Shaping a minibinder against a Spongiibacter CULT domain

The starting design was a 67-residue minibinder that laid a long loop, between its first two helices, across a CULT domain-containing protein from Spongiibacter.

Target: MSDTPVDPALSKWLETLDEGDEHYLYCQQCAAAITRENARQEINGQHRHRFINPAAVVYEVCCFASAPGVDISGEATREHSWFPAHSWQYAHCIDCASHLGWYFERDGQQAFFALIDARITSH

Starting design: QLSEEERRLEAAFEEMERSPFGYEISEDTSEEELEELADQVFREFAREHGLPASKAEFREARARRRQ

In silico complex, binder last:
């Protein structure tokens, strides 16, 4: 019958270690783990957003509540933000510095990441 | 050999490509509408950043939208 229970703190630590990669999204350039599937969220009722920029590039971005694998850099600015009233900063892969998207925040609201769909992969 | 203008243009082109400047589009937006929007967004960007209003630069930026 039963073993001595594991310390709750150790149990949480072991759960963190046992989470495999199967629900992660990875940097397309270097395969670093960027975020998890369950961090996907909707902004303005949509998870995916498409934008056209001054270089005539169409960005398709997916929104996430968290993205531990990115590094956020630069001063936050509200100038010309795709999401009204949000300030933004560039987000790059923490390992290879590939430009993966942007971090958006607005006073009194939960911040989010908009990651370029073509630059993250499930494999 | 280094030109201040060339460095400024390089920085502006990088921002033009990477910043979240632009418009949201829908799946129903036609290619013709995309070209019109891209031209409009470029002109707005150029005006706000003090870029030269050159037809050659404008035409070149449009040509880069091709595959």
């Amino acid at each position: 019958m039963s073993d001595t229970p594991v310390d709750p703190a150790l149990s949480k630590w072991l759960e963190t270690l046992d989470e495999g990669d199967e629900h992660y999204l990875y940097c397309q350039q270097c395969a670093a783990a960027i975020t998890r599937e369950n961090a996907r969220q909707e902004i303005n009722g949509q998870h995916r957003h498409r934008f056209i920029n001054p270089a005539a590039v169409v960005y398709e971005v997916c929104c996430f509540a968290s993205a531990p694998g990115v590094d956020i850099s630069g001063e936050a600015t509200r100038e010309h933000s795709w999401f009204p009233a949000h300030s933004w900063q560039y987000a790059h892969c923490i390992d290879c510095a590939s430009h993966l998207g942007w971090y958006f925040e607005r006073d009194g609201q939960q911040a989010f990441f908009a990651l370029i769909d073509a630059r993250i992969t499930s494999h | 050999q280094l030109s201040e203008e060339e460095r400024r243009l390089e920085a502006a082109f990088e921002e033009m490509e990477r910043s979240p400047f632009g418009y949201e589009i829908s799946e129903d937006t036609s290619e013709e509408e995309l070209e019109e929007l891209a031209d409009q967004v470029f002109r707005e960007f150029a005006r706000e950043h003090g870029l030269p209003a050159s037809k050659a630069e404008f035409r070149e930026a449009r040509a880069r939208r091709r595959q």

Here, names such as W82 always mean target residues, and binder residues go by position. The loop set P at position 20 among W82, W88, W102 and F104, then paired its backbone with the strand carrying R50 and I52. The first two helices flanked the turn around P54. Every structure and change in binding was computed, not measured.

1. The first candidate changed M to L at position 16, P to W at position 20 and F to W at position 21. The methionine had hydrogen-bonded to N53 through its backbone, the proline had filled the aromatic pocket, and the phenylalanine had touched P54 and H80. Predicted affinity decreased sharply. The N53 bond from position 16 disappeared, and position 20 lost F104 and its backbone pairing with W82. Two adjacent tryptophans may have been too bulky.

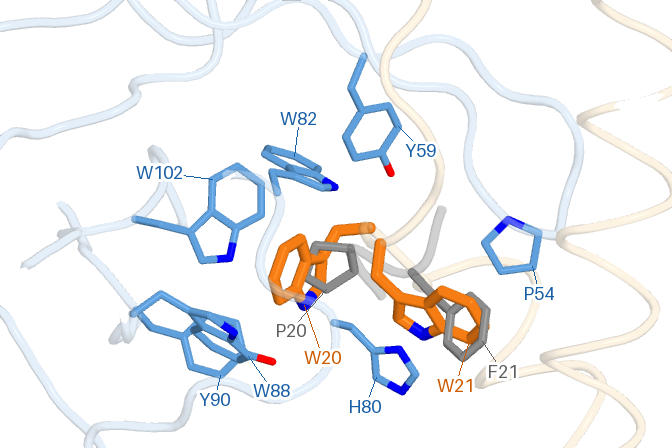
P to W at position 20 and F to W at position 21 near W82, W88 and W102, with the old binder overlaid on the new pose; old side chains are gray, new ones orange and target residues blue. Here and below, any dashes link polar atoms that lie close in one sampled model; the text follows the consensus of the predictions, so the two can differ.

2. Next came E to F at position 15, S to E at position 26 and V to F at position 41. These had respectively grazed Y90, made a backbone bond to R50, and rested on N53 and P54. This was expected to be a much weaker binder. Position 15 reached H80, but the R50 bond went, as did a bond from position 48 to H80. The ring at position 41 found no new partners and may have crowded the turn.

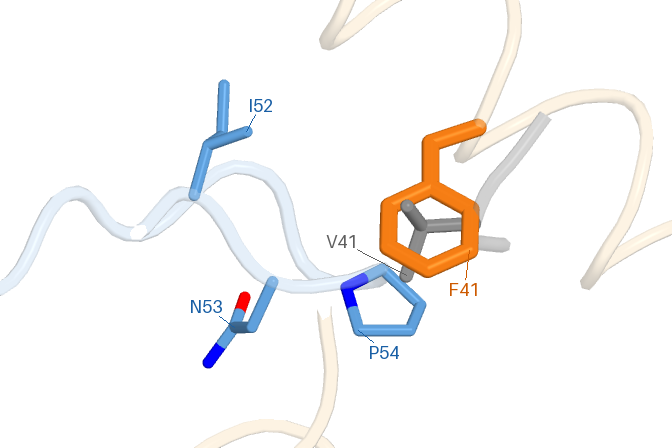
V to F at position 41, with I52, N53 and P54.

3. This candidate combined S to P at position 19, L to F at position 34 and E to A at position 48. The serine had touched W88, the leucine had brushed I52, and the glutamate had hydrogen-bonded to H80. Predicted binding was weaker. Proline kept W88 and phenylalanine lay against I52 and V58, but alanine let go of H80, a loss that may have outweighed the added contact.

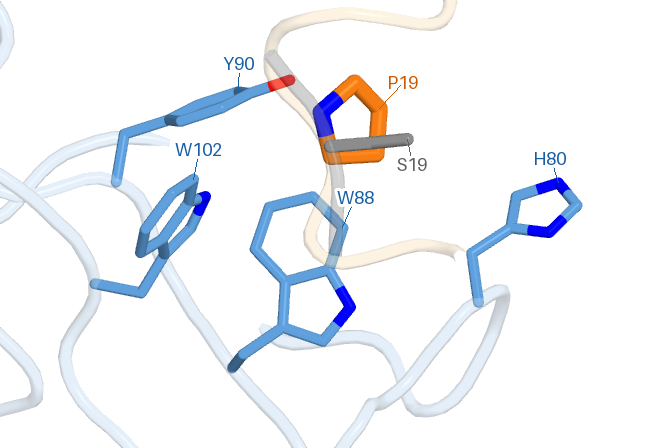
S to P at position 19, with H80, W88, Y90 and W102.

4. E to F at position 15 was paired with L to M at position 34, replacing residues that only skimmed Y90 and I52. The pair was predicted to be harmful. Phenylalanine met H80 and W88, while methionine stayed at the fringe of I52. The contacts did not explain the decline.

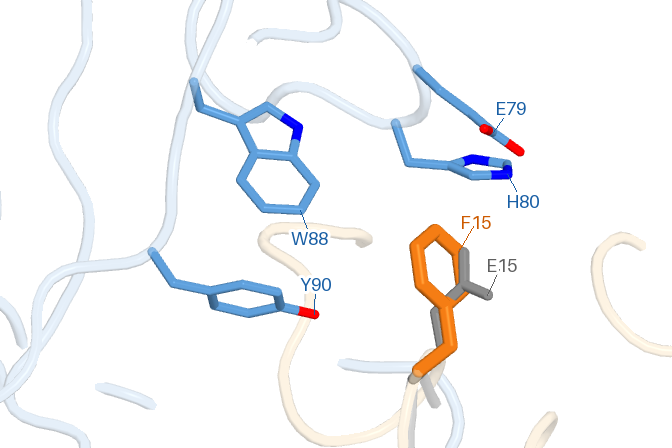
E to F at position 15, with E79, H80, W88 and Y90.

5. The loop received R to P at position 18, S to L at position 19 and I to V at position 25. Arginine had lain against Y90 and H99, serine against W88, and isoleucine against R50, I52 and V58. Predicted affinity increased, and all three were carried forward in the best design so far. Proline kept Y90 and a backbone bond to W102, leucine kept W88 and added a backbone bond to N53, and valine traded V58 for F51. Elsewhere, positions 13 and 62 reached A55 and A56. A stiffer loop with more nonpolar cover on W88 was a plausible reason, though no mutation could be credited alone.

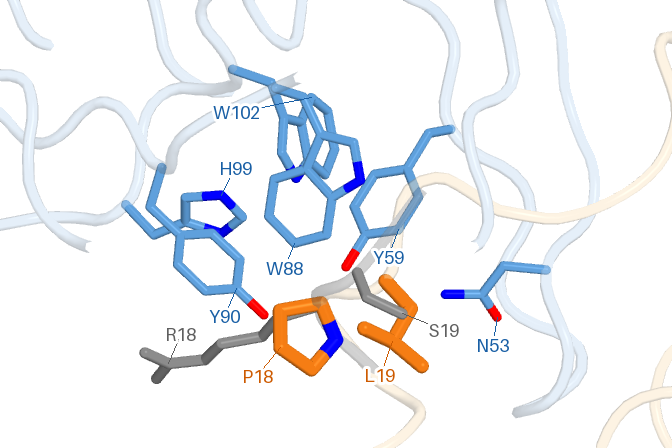
R to P at position 18 and S to L at position 19, with N53, Y59, W88, Y90 and W102.

6. Y to F at position 23 and V to A at position 25 altered residues paired by backbone with I52 and R50; the valine also touched R50, F51 and I52. Predicted binding became far weaker. Both pairings survived, but alanine lost F51 and I52, and position 48 lost its bond to H80. The strand probably needed side-chain cover too, although the missing tyrosine hydroxyl could also have mattered.

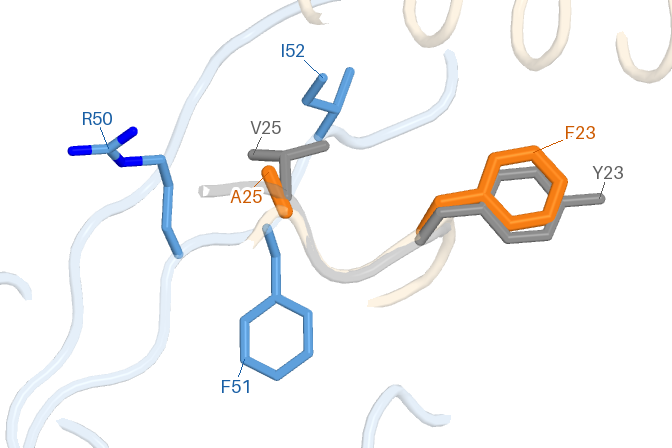
V to A at position 25 and Y to F at position 23, with R50, F51 and I52.

7. The mutations here were F to M at position 21 and F to Y at position 45. Both rings had rested on P54, the first also touching H80 and bonding to W82 through its backbone. The candidate was expected to be a stronger binder and became the best design so far, with both mutations retained. Those contacts persisted and position 20 lost F104, so the gain had no obvious source. Flexible methionine may have fitted more comfortably between P54 and H80.

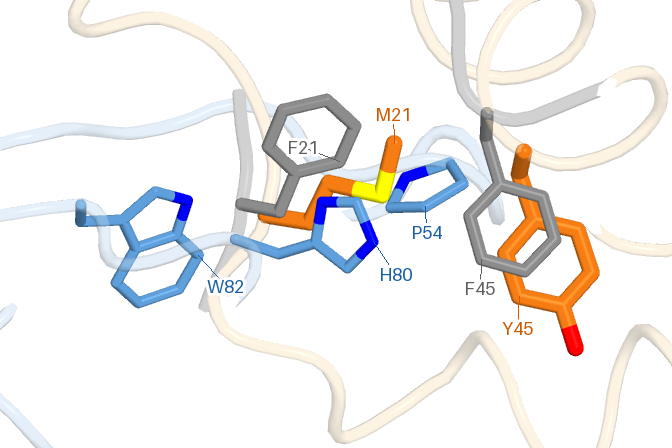
F to M at position 21 and F to Y at position 45, with P54, H80 and W82.

8. S to T at position 26 came with V to A at position 41. The serine by now only grazed R50, and the valine touched N53 and P54. Together they were predicted to be harmless, though without clear benefit, and neither was kept. Threonine stayed peripheral, alanine held only P54, and position 37 picked up I52. Position 41 apparently tolerated a smaller side chain.

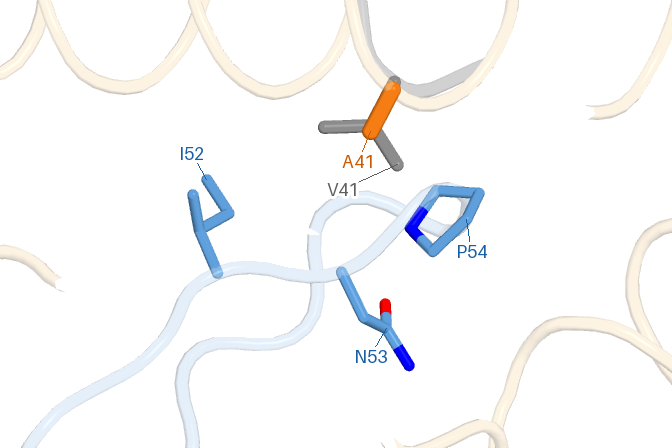
V to A at position 41, with I52, N53 and P54.

9. This candidate carried E to R at position 17, P to E at position 20 and A to L at position 38. The glutamate's backbone had bonded to N53 and Y59, the proline had sat among the tryptophans, and the alanine had touched I52 and A56. Predicted affinity decreased steeply. The binder could not be placed reliably, so any explanation was tentative: a charge in the aromatic pocket, or bulk at position 38, could have been costly.

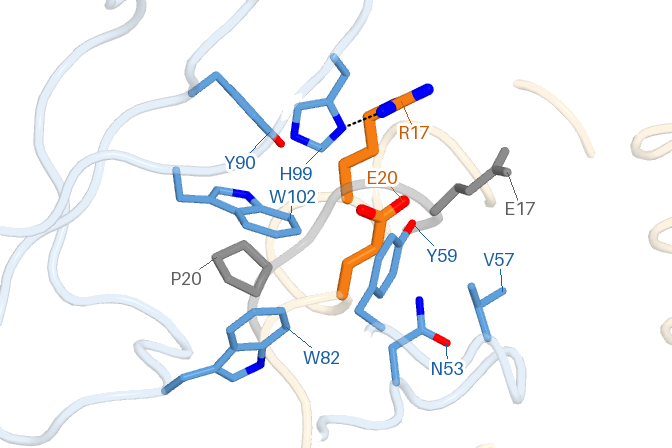
P to E at position 20 and E to R at position 17, with N53, Y59, W82 and W102.

10. L to Q at position 19, Y to I at position 23 and R to K at position 62 replaced residues contacting N53 and W88, the I52 backbone, and A56, respectively. The set was predicted to be harmful. Those contacts remained and isoleucine added contact with I52, but position 16 lost A55 and position 25 lost F51. Polar glutamine may have suited the face of W88 less well than leucine.

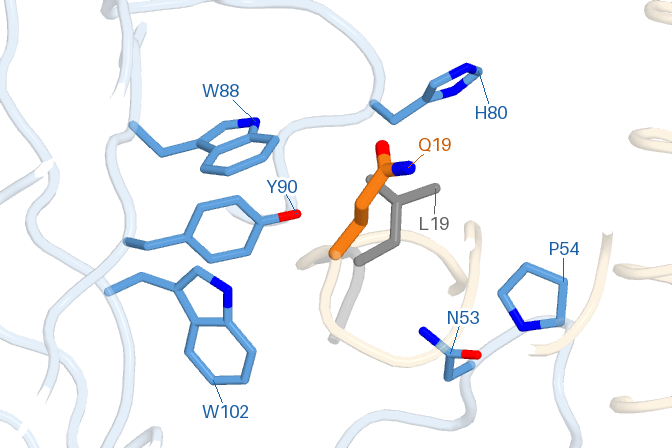
L to Q at position 19, with N53, P54, W88 and Y90.

11. Then came F to V at position 13, P to V at position 20 and R to K at position 62, where the old residues had touched A55, the tryptophans and A56. Predicted binding was weaker. Position 13 nearly lost A55, while lysine shifted onto it. Valine at position 20 still met the tryptophans, but its backbone pairing with W82 went, as did the W82 bond from position 21. Proline's ring probably helped hold this backbone in shape.

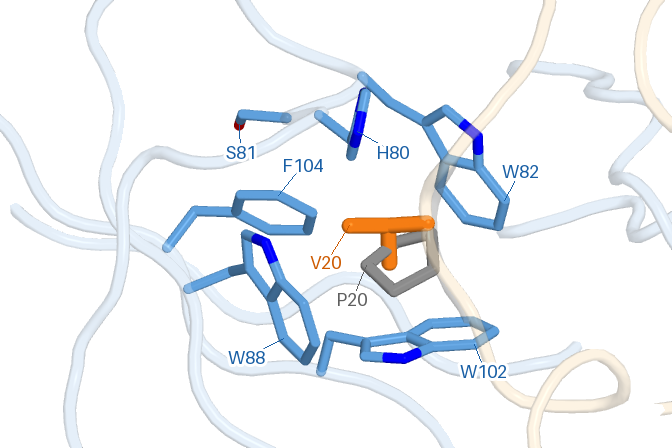
P to V at position 20, with W82, W88, W102 and F104.

12. E to G at position 24 joined F to S at position 42 and Y to H at position 45. The glutamate had hydrogen-bonded to H49 and lain along F51; the phenylalanine had brushed P54 and the tyrosine had rested on it. A much weaker binder was expected. No dependable pose emerged. Glycine may have loosened the loop, and losing the phenylalanine may have destabilized the binder itself.

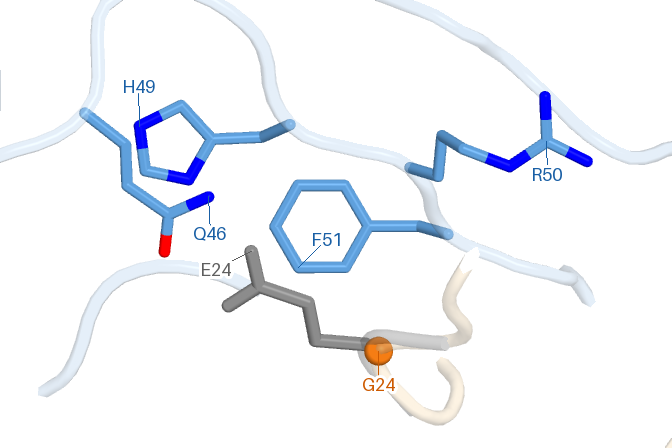
E to G at position 24, with Q46, H49, R50 and F51.

13. This candidate had E to A at position 15, P to A at position 18 and F to L at position 42. The glutamate had no lasting partner, the proline leaned on Y90, and the phenylalanine skimmed P54. Predicted affinity decreased. Position 18 kept its backbone bond to W102 but lost Y90, which position 15 only grazed. Less cover on that ring and a more flexible loop were plausible causes.

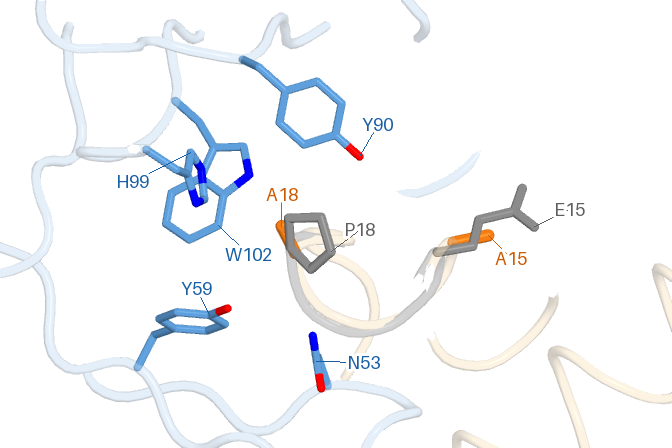
P to A at position 18 and E to A at position 15, with Y90, H99 and W102.

14. M to A at position 21 and A to N at position 38 changed residues lying against P54 and H80, and against I52 and A56. The combination was predicted to be harmful. Both kept their partners, and asparagine added hydrogen bonds to the backbone of N53 and P54, but position 34 lost I52 and position 41 lost N53. Asparagine may have nudged the helix away, while alanine filled less space than methionine.

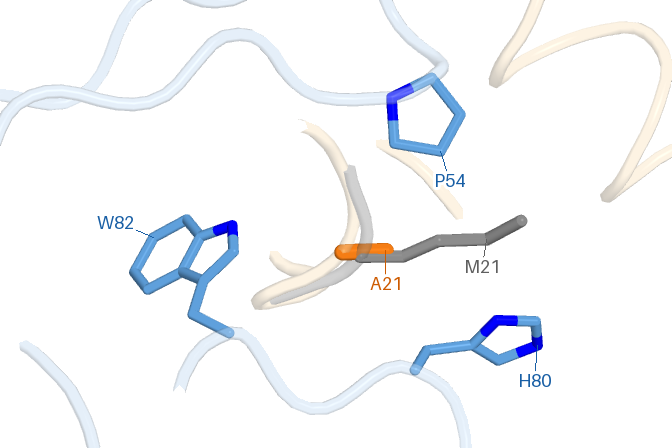
M to A at position 21, with P54, H80 and W82.

15. E to P at position 24 and E to A at position 48 replaced glutamates that hydrogen-bonded to H49 and H80. This was expected to be a weaker binder. Proline retained only F51, and alanine had no stable contact. Although position 20 regained F104, losing both bonds to histidines probably cost more.

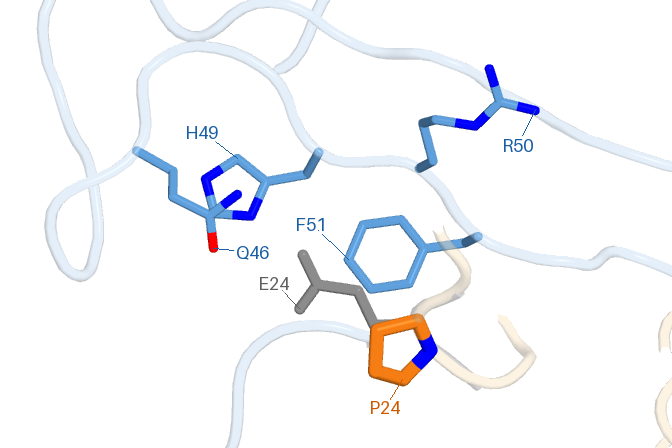
E to P at position 24, with Q46, H49, R50 and F51.

16. The next mutations were M to T at position 16, L to R at position 19 and M to Y at position 21. The old side chains had covered P54 and A55, W88, and P54 and H80, respectively. Predicted binding was much weaker. Tyrosine kept its predecessor's contacts and arginine touched H80 and W88, but threonine disengaged. Positions 16, 17 and 19 all lost their backbone bonds to N53, suggesting that the end of the first helix had come loose.

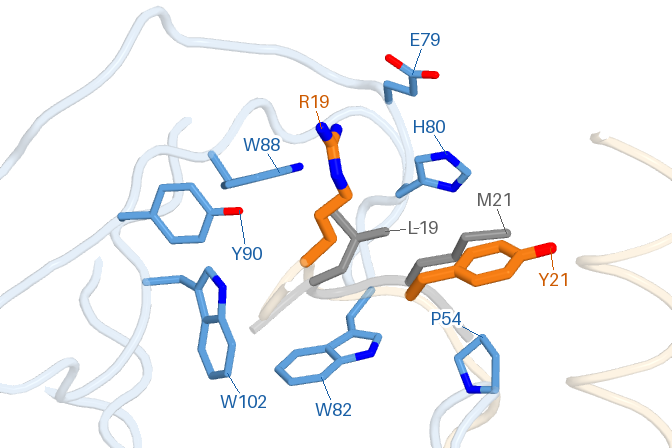
M to Y at position 21 and L to R at position 19, with P54, H80, W82 and W88.

17. G to D at position 22 accompanied E to Q at position 48 and R to H at position 62. The glycine had lightly touched I52 and W82, the glutamate had bonded to H80, and the arginine had met A56. The trio was predicted to be very harmful. The modelled placement was too uncertain to read contacts from. The loop may have depended on glycine's small size or backbone freedom.

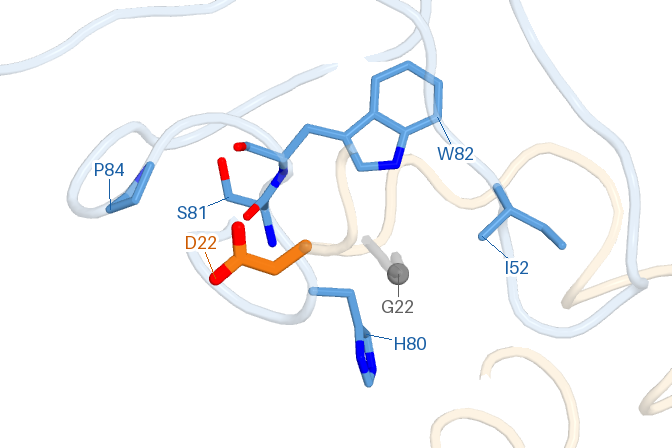
G to D at position 22, with I52, H80, S81 and W82.

18. L to S at position 19, L to V at position 34 and R to A at position 62 shortened side chains that had touched W88, I52 and V58, and A56, respectively. Predicted affinity decreased greatly. Serine kept the backbone bond to N53 but left W88, valine hardly reached its partners, and alanine lost A56. Position 48 also sat near the like-charged E79. Thinner packing at several sites probably added up.

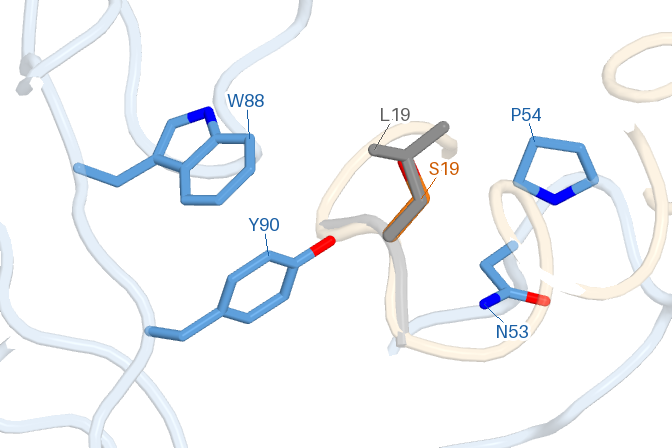
L to S at position 19, with N53, P54, W88 and Y90.

The best design overall was candidate 7, expected to be a stronger binder than the start. It carried R to P at position 18, S to L at position 19, F to M at position 21, I to V at position 25 and F to Y at position 45.

Final design: QLSEEERRLEAAFEEMEPLPMGYEVSEDTSEEELEELADQVFREYAREHGLPASKAEFREARARRRQ

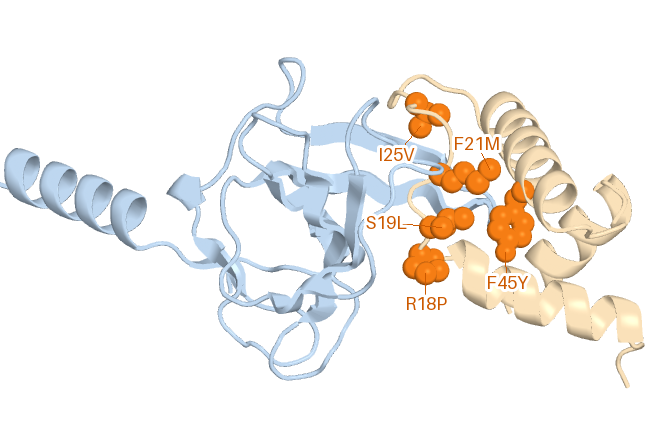
The whole final complex, with the target pale blue, the binder pale orange and side chains that differ from the start as orange spheres.

For this target, the predictions favored a compact, largely nonpolar loop: proline at position 18 against Y90, leucine at 19 on W88, proline at 20 among the tryptophans, methionine at 21 between P54 and H80, and glycine at 22. Backbone bonds from positions 16 to 25 anchored the binder, with methionine at 16 covering the turn and a branched hydrophobic residue at 25 covering the strand. Glutamates at 24 and 48 suited H49 and H80. The second helix was best served by leucine at 34, small residues at 38 and 41, and tyrosine at 45, with arginine at 62 reaching A56 from the third helix.

Because mutations came in groups, each preference remained an inference. The predictions argued against bulk or charge at position 20, polar replacements at 19, trimming 25 or 34, and giving up the bonds to the histidines. Extra contacts alone did not ensure stronger predicted binding.